# A helical minibinder for the amidase effector Tae4

The target is type VI secretion system amidase effector protein 4 (Tae4) from Weeksellaceae.

Target sequence: MNPSLYYNLWKFHPGKRVFPCNVSVHKNQCAIRMGIALHESKVDLKTFHGAVCWENHSDGFKHILRAQELAYWIDKHPSIFGNKKVFTRKKFPKLHHSDFWKMKGIIFIQNGWGPTDHIDIWNGSEMKGGETNYIDRNFDAIWFWELI

Starting binder, 74 residues: QSKEEKYLKAYKRATLKIIKLQDKFNKAKSKKEKKKIIKKIESLMKNFYKKYGGSESDKKGMKNYIRYMYSFVQ

Computed backbone of the complex, before any changes:
Amino acid sequence: MNPSLYYNLWKFHPGKRVFPCNVSVHKNQCAIRMGIALHESKVDLKTFHGAVCWENHSDGFKHILRAQELAYWIDKHPSIFGNKKVFTRKKFPKLHHSDFWKMKGIIFIQNGWGPTDHIDIWNGSEMKGGETNYIDRNFDAIWFWELI
Amino acid sequence: QSKEEKYLKAYKRATLKIIKLQDKFNKAKSKKEKKKIIKKIESLMKNFYKKYGGSESDKKGMKNYIRYMYSFVQ
């Protein structure tokens, strides 16, 4: 069940070159992309009540706008995603993307400053909607849901 | 200012207002306050579509969004 969820999320995540919403209005679309992946993977999102787009898109889905709100929602659903692993930069000052080698799941990178967070699907060596080196930057925490 | 530029500016303004109202909705303590906020969001959407033309799909999407918001009034 969870292995099937991982592969569907990877399959349906639009990738970093697709902009499902207007970029002049929504500059950070990582949550939009991850929300689409969840919706297309048949994850029930009806209890999500954070910020969503107000426009009806052709996919019929209300795009999720904020990575932090989506990460919190995922964390409240361990029956679907399991329990997160948490890596703070304070406890792991030398954490590197190679420390996530061969792990497969959902990654949330909490920048801890301003609105710049990231949420993505990780295949063991890269993110589908971002760059591998986001893990190597300064962040407050990484939350990781290992789905396989 | 072209028609497209005026549309995008108005869409952006409406989006920012609606997002702020969504945040207020999540902080609201009463059913009455939550319902007031939903009505404000609906009014912003209706006014936007009145000015810039709303398709039948836009009207259906607005109905679905408003129903979605009401599902959180407890």

The site consists mostly of loops. Side chains from three binder helices meet target W54, while helix 1 also reaches target V25, H49, V52, E55, L65 and R66. All structures and outcomes here are model predictions, untested by experiment.

Each variant is made from, and compared with, the best design so far. Residues belong to the binder unless marked as the target's.

## Around target W54 and V25

The predicted consequence of F48->N for complex formation is a loss. F48, on helix 2, rests against target W54, and with asparagine the binder cannot be placed reliably. A small polar amide is probably a poor substitute for a phenyl ring beside tryptophan.

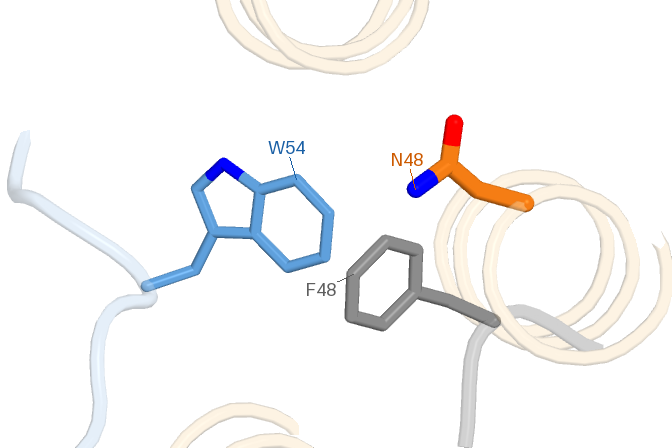
F48->N beside target W54, with the old side chain gray, the new one orange and the target's residues blue. These views use one predicted model apiece and draw its polar contacts as dashes; the text follows the consensus of the predictions, so the two can differ.

My read on Y11->L is a gain in predicted affinity. On helix 1, leucine keeps tyrosine's contacts with target V25, W54 and E55 but gives up the hydrogen bond to E55, suggesting that nonpolar fit matters more here. Elsewhere, L8 now touches target S24 and Y68 target K62, while N26 loses a hydrogen bond to target H49 and F72 leaves target F48. L11 is carried forward.

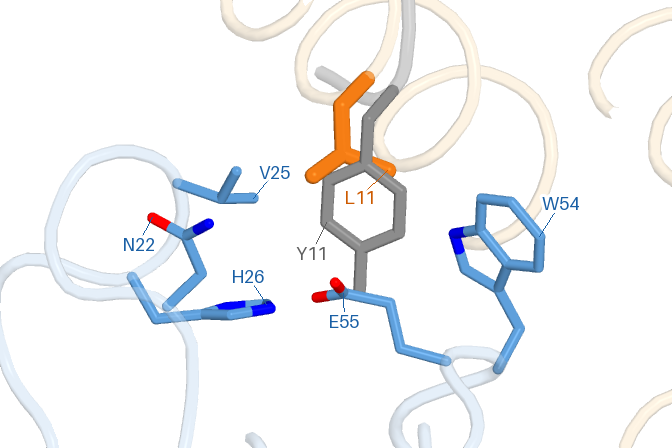
Y11->L among target N22, V25, H26, W54 and E55.

Binding after T15->H is predicted to deteriorate sharply. T15, on helix 1, lies against target V25 and W54 and hydrogen-bonds to the latter. Histidine yields no dependable model of the complex, perhaps because its ring is too large for the space.

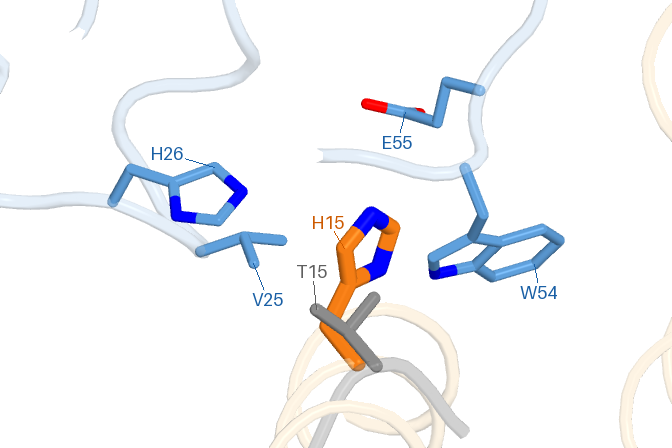
T15->H with target V25, H26, W54 and E55.

If we introduce L11->K, D58->E and F72->L, we expect looser binding. Beforehand, L11 contacts target V25, W54 and E55, while on helix 3 D58 grazes target N56 and F72 meets target H49. The variant's placement is uncertain. A charge at position 11 may disturb the packing, but no single substitution can be blamed.

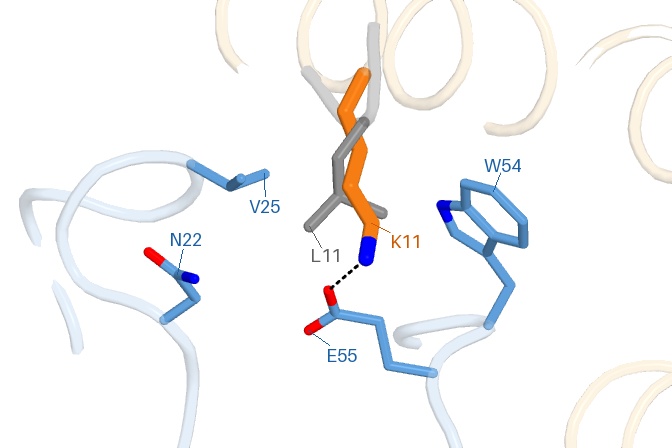
L11->K near target N22, V25, W54 and E55.

## The aromatic residues of helices 2 and 3

For Y65->V, the computed consequence is no real difference. Valine preserves this helix 3 position's contacts with target W54 and K62, although Y68 parts from target K62. A ring seems dispensable here, but the substitution is not kept.

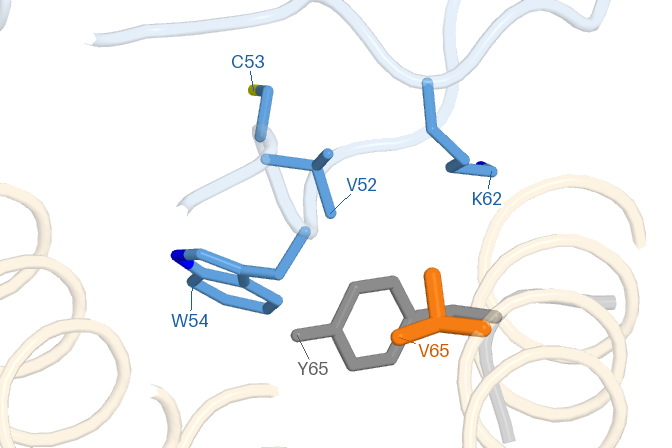
Y65->V facing target V52, C53, W54 and K62.

I read Y49->F as leaving predicted affinity about the same. Either ring on helix 2 leans on target W54, so the hydroxyl appears to add little. The best design so far retains tyrosine.

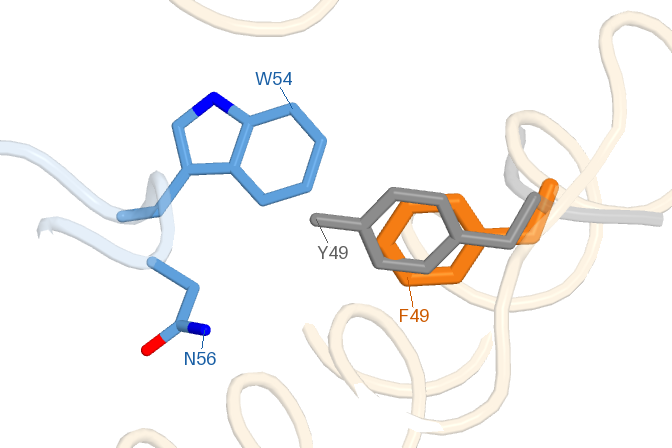
Y49->F with target W54 and N56.

Modelled binding after Y65->E deteriorates greatly, and the binder finds no clear position. Glutamate might seem a good partner for target K62, but the tyrosine it replaces also covers target W54. Burying a carboxylate against that ring is probably costly.

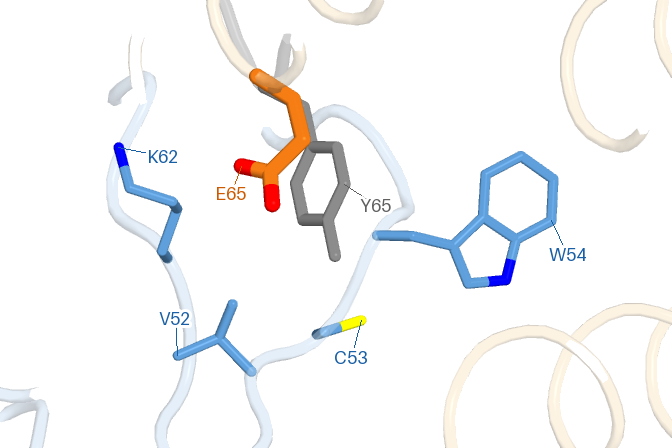
Y65->E facing target V52, C53, W54 and K62.

With F48->Y, D58->H and F72->L together, we expect much looser binding. The original residues touch target W54, N56 (only faintly) and H49 respectively, and the new contacts cannot be assigned with confidence. F72->L also occurs in the earlier triple substitution, but neither variant isolates it.

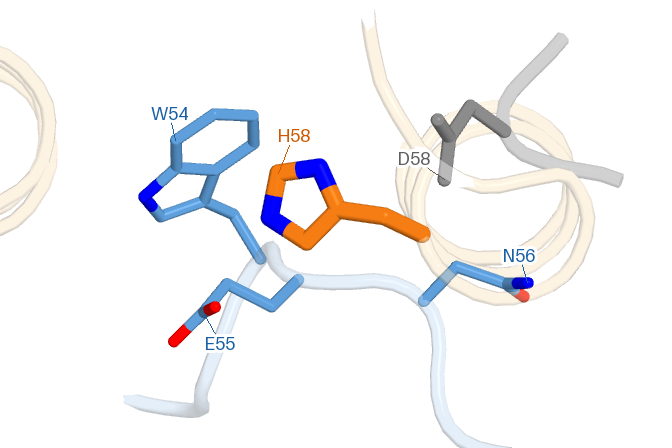
D58->H, laid onto the earlier design's pose, near target W54, E55 and N56.

## Helix 1 at target V25, helix 3 at target K62

The predicted consequence of T15->P is a large loss, with no trustworthy bound arrangement. Proline lacks threonine's hydroxyl for bonding to target W54 and tends to distort helices. Taken with histidine, this suggests that position 15 depends on threonine's particular shape and hydrogen bond.

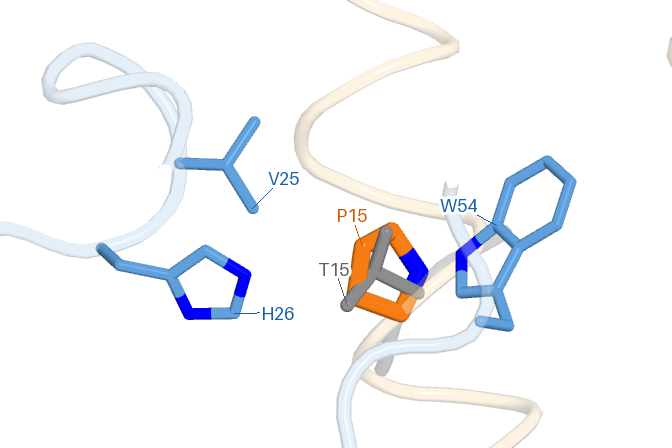
T15->P, laid onto the earlier design's pose, with target V25, H26 and W54.

My read on L11->Y, T15->M and Y65->F is a steep fall in predicted affinity. All three positions contact target W54 beforehand, and the new complex is too uncertain to interpret. The variant undoes a favorable substitution and removes threonine's hydroxyl, but the effects cannot be separated.

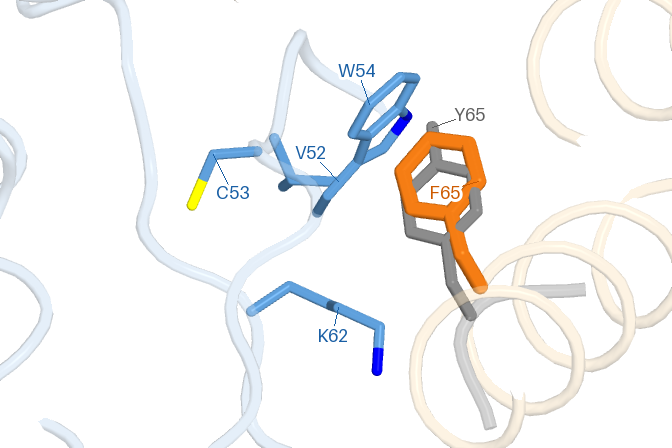
Y65->F beside target V52, C53, W54 and K62.

Binding after N64->S is predicted to weaken. On helix 3, asparagine only brushes target K62, whereas serine hydrogen-bonds to it. The contacts do not explain the loss, a reminder that an added hydrogen bond need not improve a design.

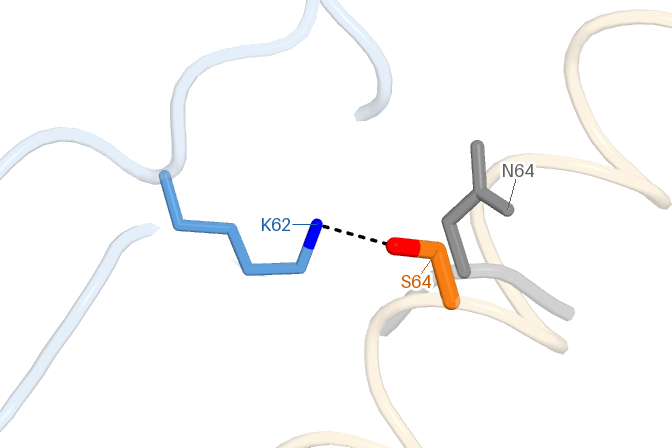
N64->S next to target K62.

If we introduce K24->E, M45->L and Y65->F, we expect much tighter binding. Position 24, on helix 1, has no persistent target contact with either side chain. L45, on helix 2, meets target W54 as methionine did, and F65 keeps tyrosine's contacts with target W54 and K62. The less flexible leucine and less polar phenylalanine may suit the tryptophan better, but the contacts do not reveal which substitution matters. All three are carried forward.

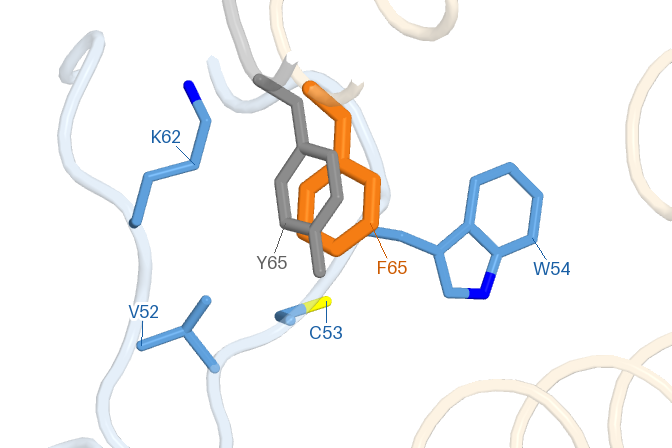
Y65->F with target V52, C53, W54 and K62.

## The middle of helix 1

For Q22->M, the computed consequence is a large loss. Glutamine sits against target A51 and hydrogen-bonds to the backbone of target V52. Methionine has similar length but no amide, and the binder's position becomes uncertain.

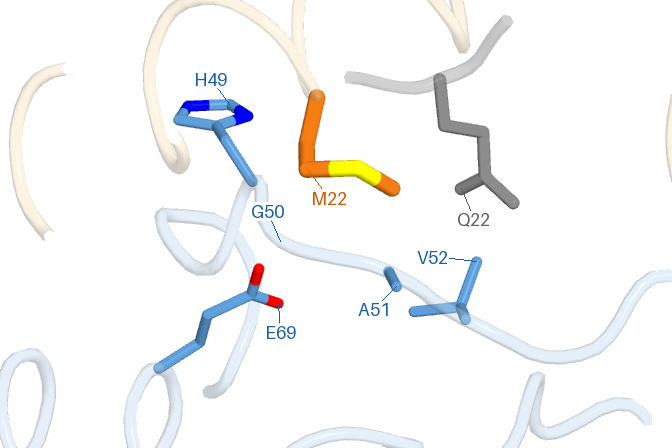
Q22->M among target H49, G50, A51, V52 and E69.

I read Q22->I as a large drop in predicted affinity, again without a reliable structure. Both a flexible and a branched hydrophobic residue fare badly, suggesting that the target backbone needs a polar partner here.

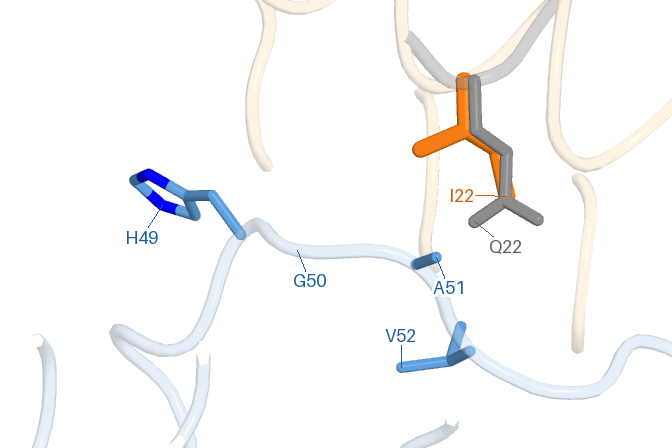
Q22->I beside target H49, G50, A51 and V52.

Modelled binding after I18->L deteriorates sharply. Leucine touches target W54 as isoleucine did, but T15 loses its hydrogen bond to that tryptophan and Y49 loses contact with it. Moving a single methyl branch apparently disturbs how the neighbors fit around the ring.

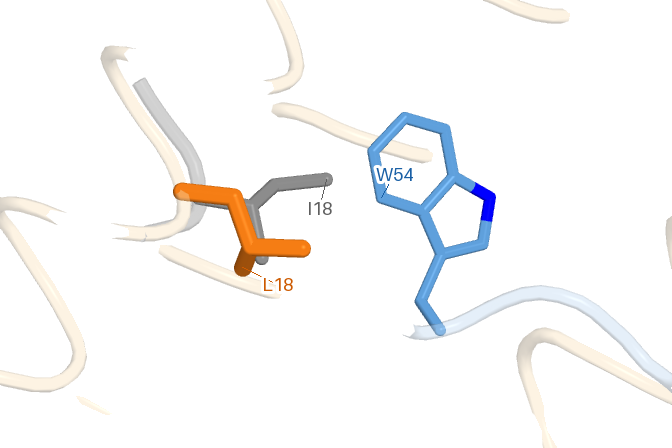
I18->L against target W54.

With D23->K, we expect far looser binding. Aspartate forms a salt bridge with target R66, despite lying near the negative target E69. Lysine still touches that arginine, but now positive charge faces positive charge, which probably explains the result. Meanwhile F65 gains contact with target V52, and T15 no longer nestles against target W54.

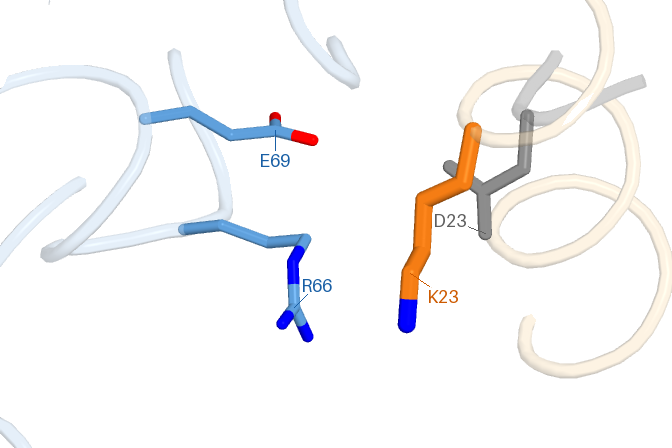
D23->K near target R66 and E69.

## Along the target loop from H49 to K62

The predicted consequence of N64->G is a loss. In the best design so far, N64 hydrogen-bonds to target K62. Glycine scarcely reaches it, although F65 gains contact with target V52. Since serine makes such a bond and also fares worse, bonding alone cannot explain the preference for asparagine. Glycine may additionally loosen the helix.

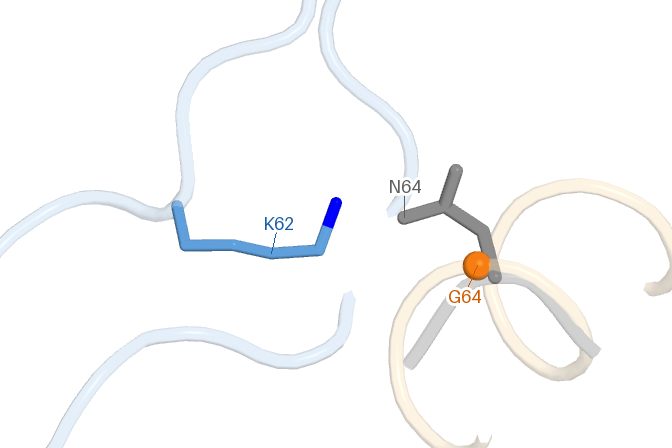
N64->G next to target K62.

My read on K12->R, F65->W and F72->N is no real change in predicted affinity. On helix 1, arginine preserves lysine's contact with target V25. W65 keeps target W54 and K62, adds target V52 and C53, and hydrogen-bonds to the cysteine's backbone. N72, however, retains little of phenylalanine's contact with target H49. Gains and losses may cancel, and none of these substitutions is kept.

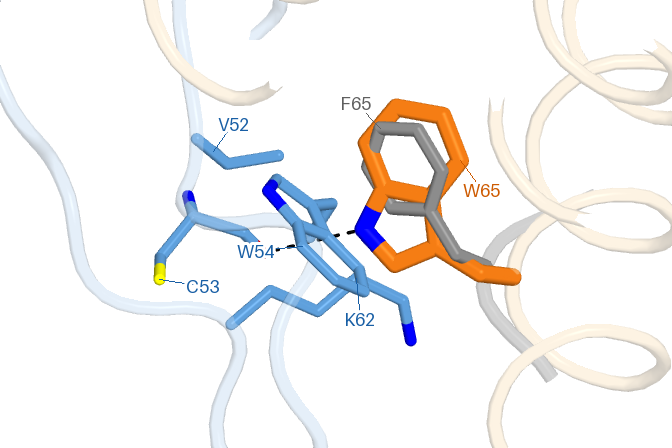
F65->W facing target V52, C53, W54 and K62.

Binding after Y49->F, made in the current background, is predicted to improve. The ring stays against target W54 and F65 gains contact with target C53, while L11 and T15 no longer pack against the tryptophan. These shifts offer no clear explanation. The same substitution is neutral before E24, L45 and F65 arrive, so its value seems to depend on its surroundings. F49 is kept.

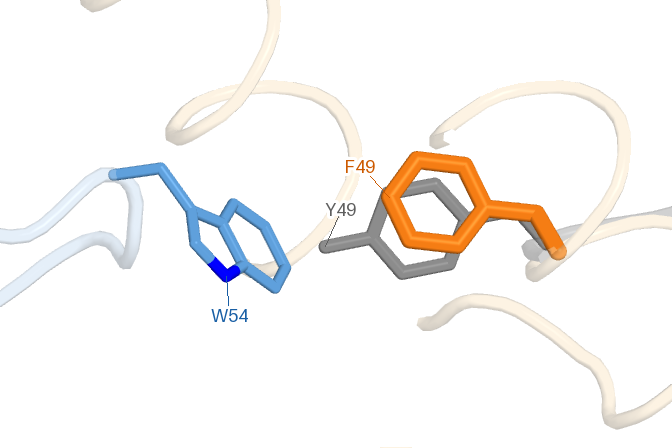
Y49->F against target W54.

## The whole interface

The best design overall combines Y11->L, K24->E, M45->L, Y49->F and Y65->F. It is predicted to bind far better than the start, and its interface is modelled with confidence.

Final sequence: QSKEEKYLKALKRATLKIIKLQDEFNKAKSKKEKKKIIKKIESLLKNFFKKYGGSESDKKGMKNFIRYMYSFVQ

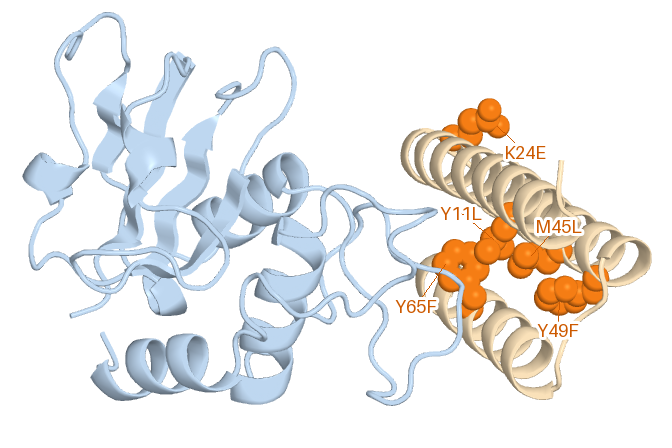
The final complex, with the target pale blue, the binder pale orange and side chains that differ from the start as orange spheres.

The predictions favor a closely fitted hydrophobic surround for target W54, built from I18, L45, F49 and F65, with phenylalanine retained at position 48 and leucine at 11 against target V25. Shape appears critical at position 18, whereas 65 accepts uncharged hydrophobic side chains of varied size. I19 on target L65, Y68 on target V52 and K62, and F72 on target H49 extend the surface, although no variant isolates their contributions.

They also favor specific polar partners: T15 for target W54, Q22 for the backbone of target V52, and the acidic D23 for target R66, with asparagine kept at position 64. They argue against histidine or proline at 15, leucine at 18, hydrophobic replacements at 22, a positive charge at 23, a small polar residue at 48 and a negative charge at 65.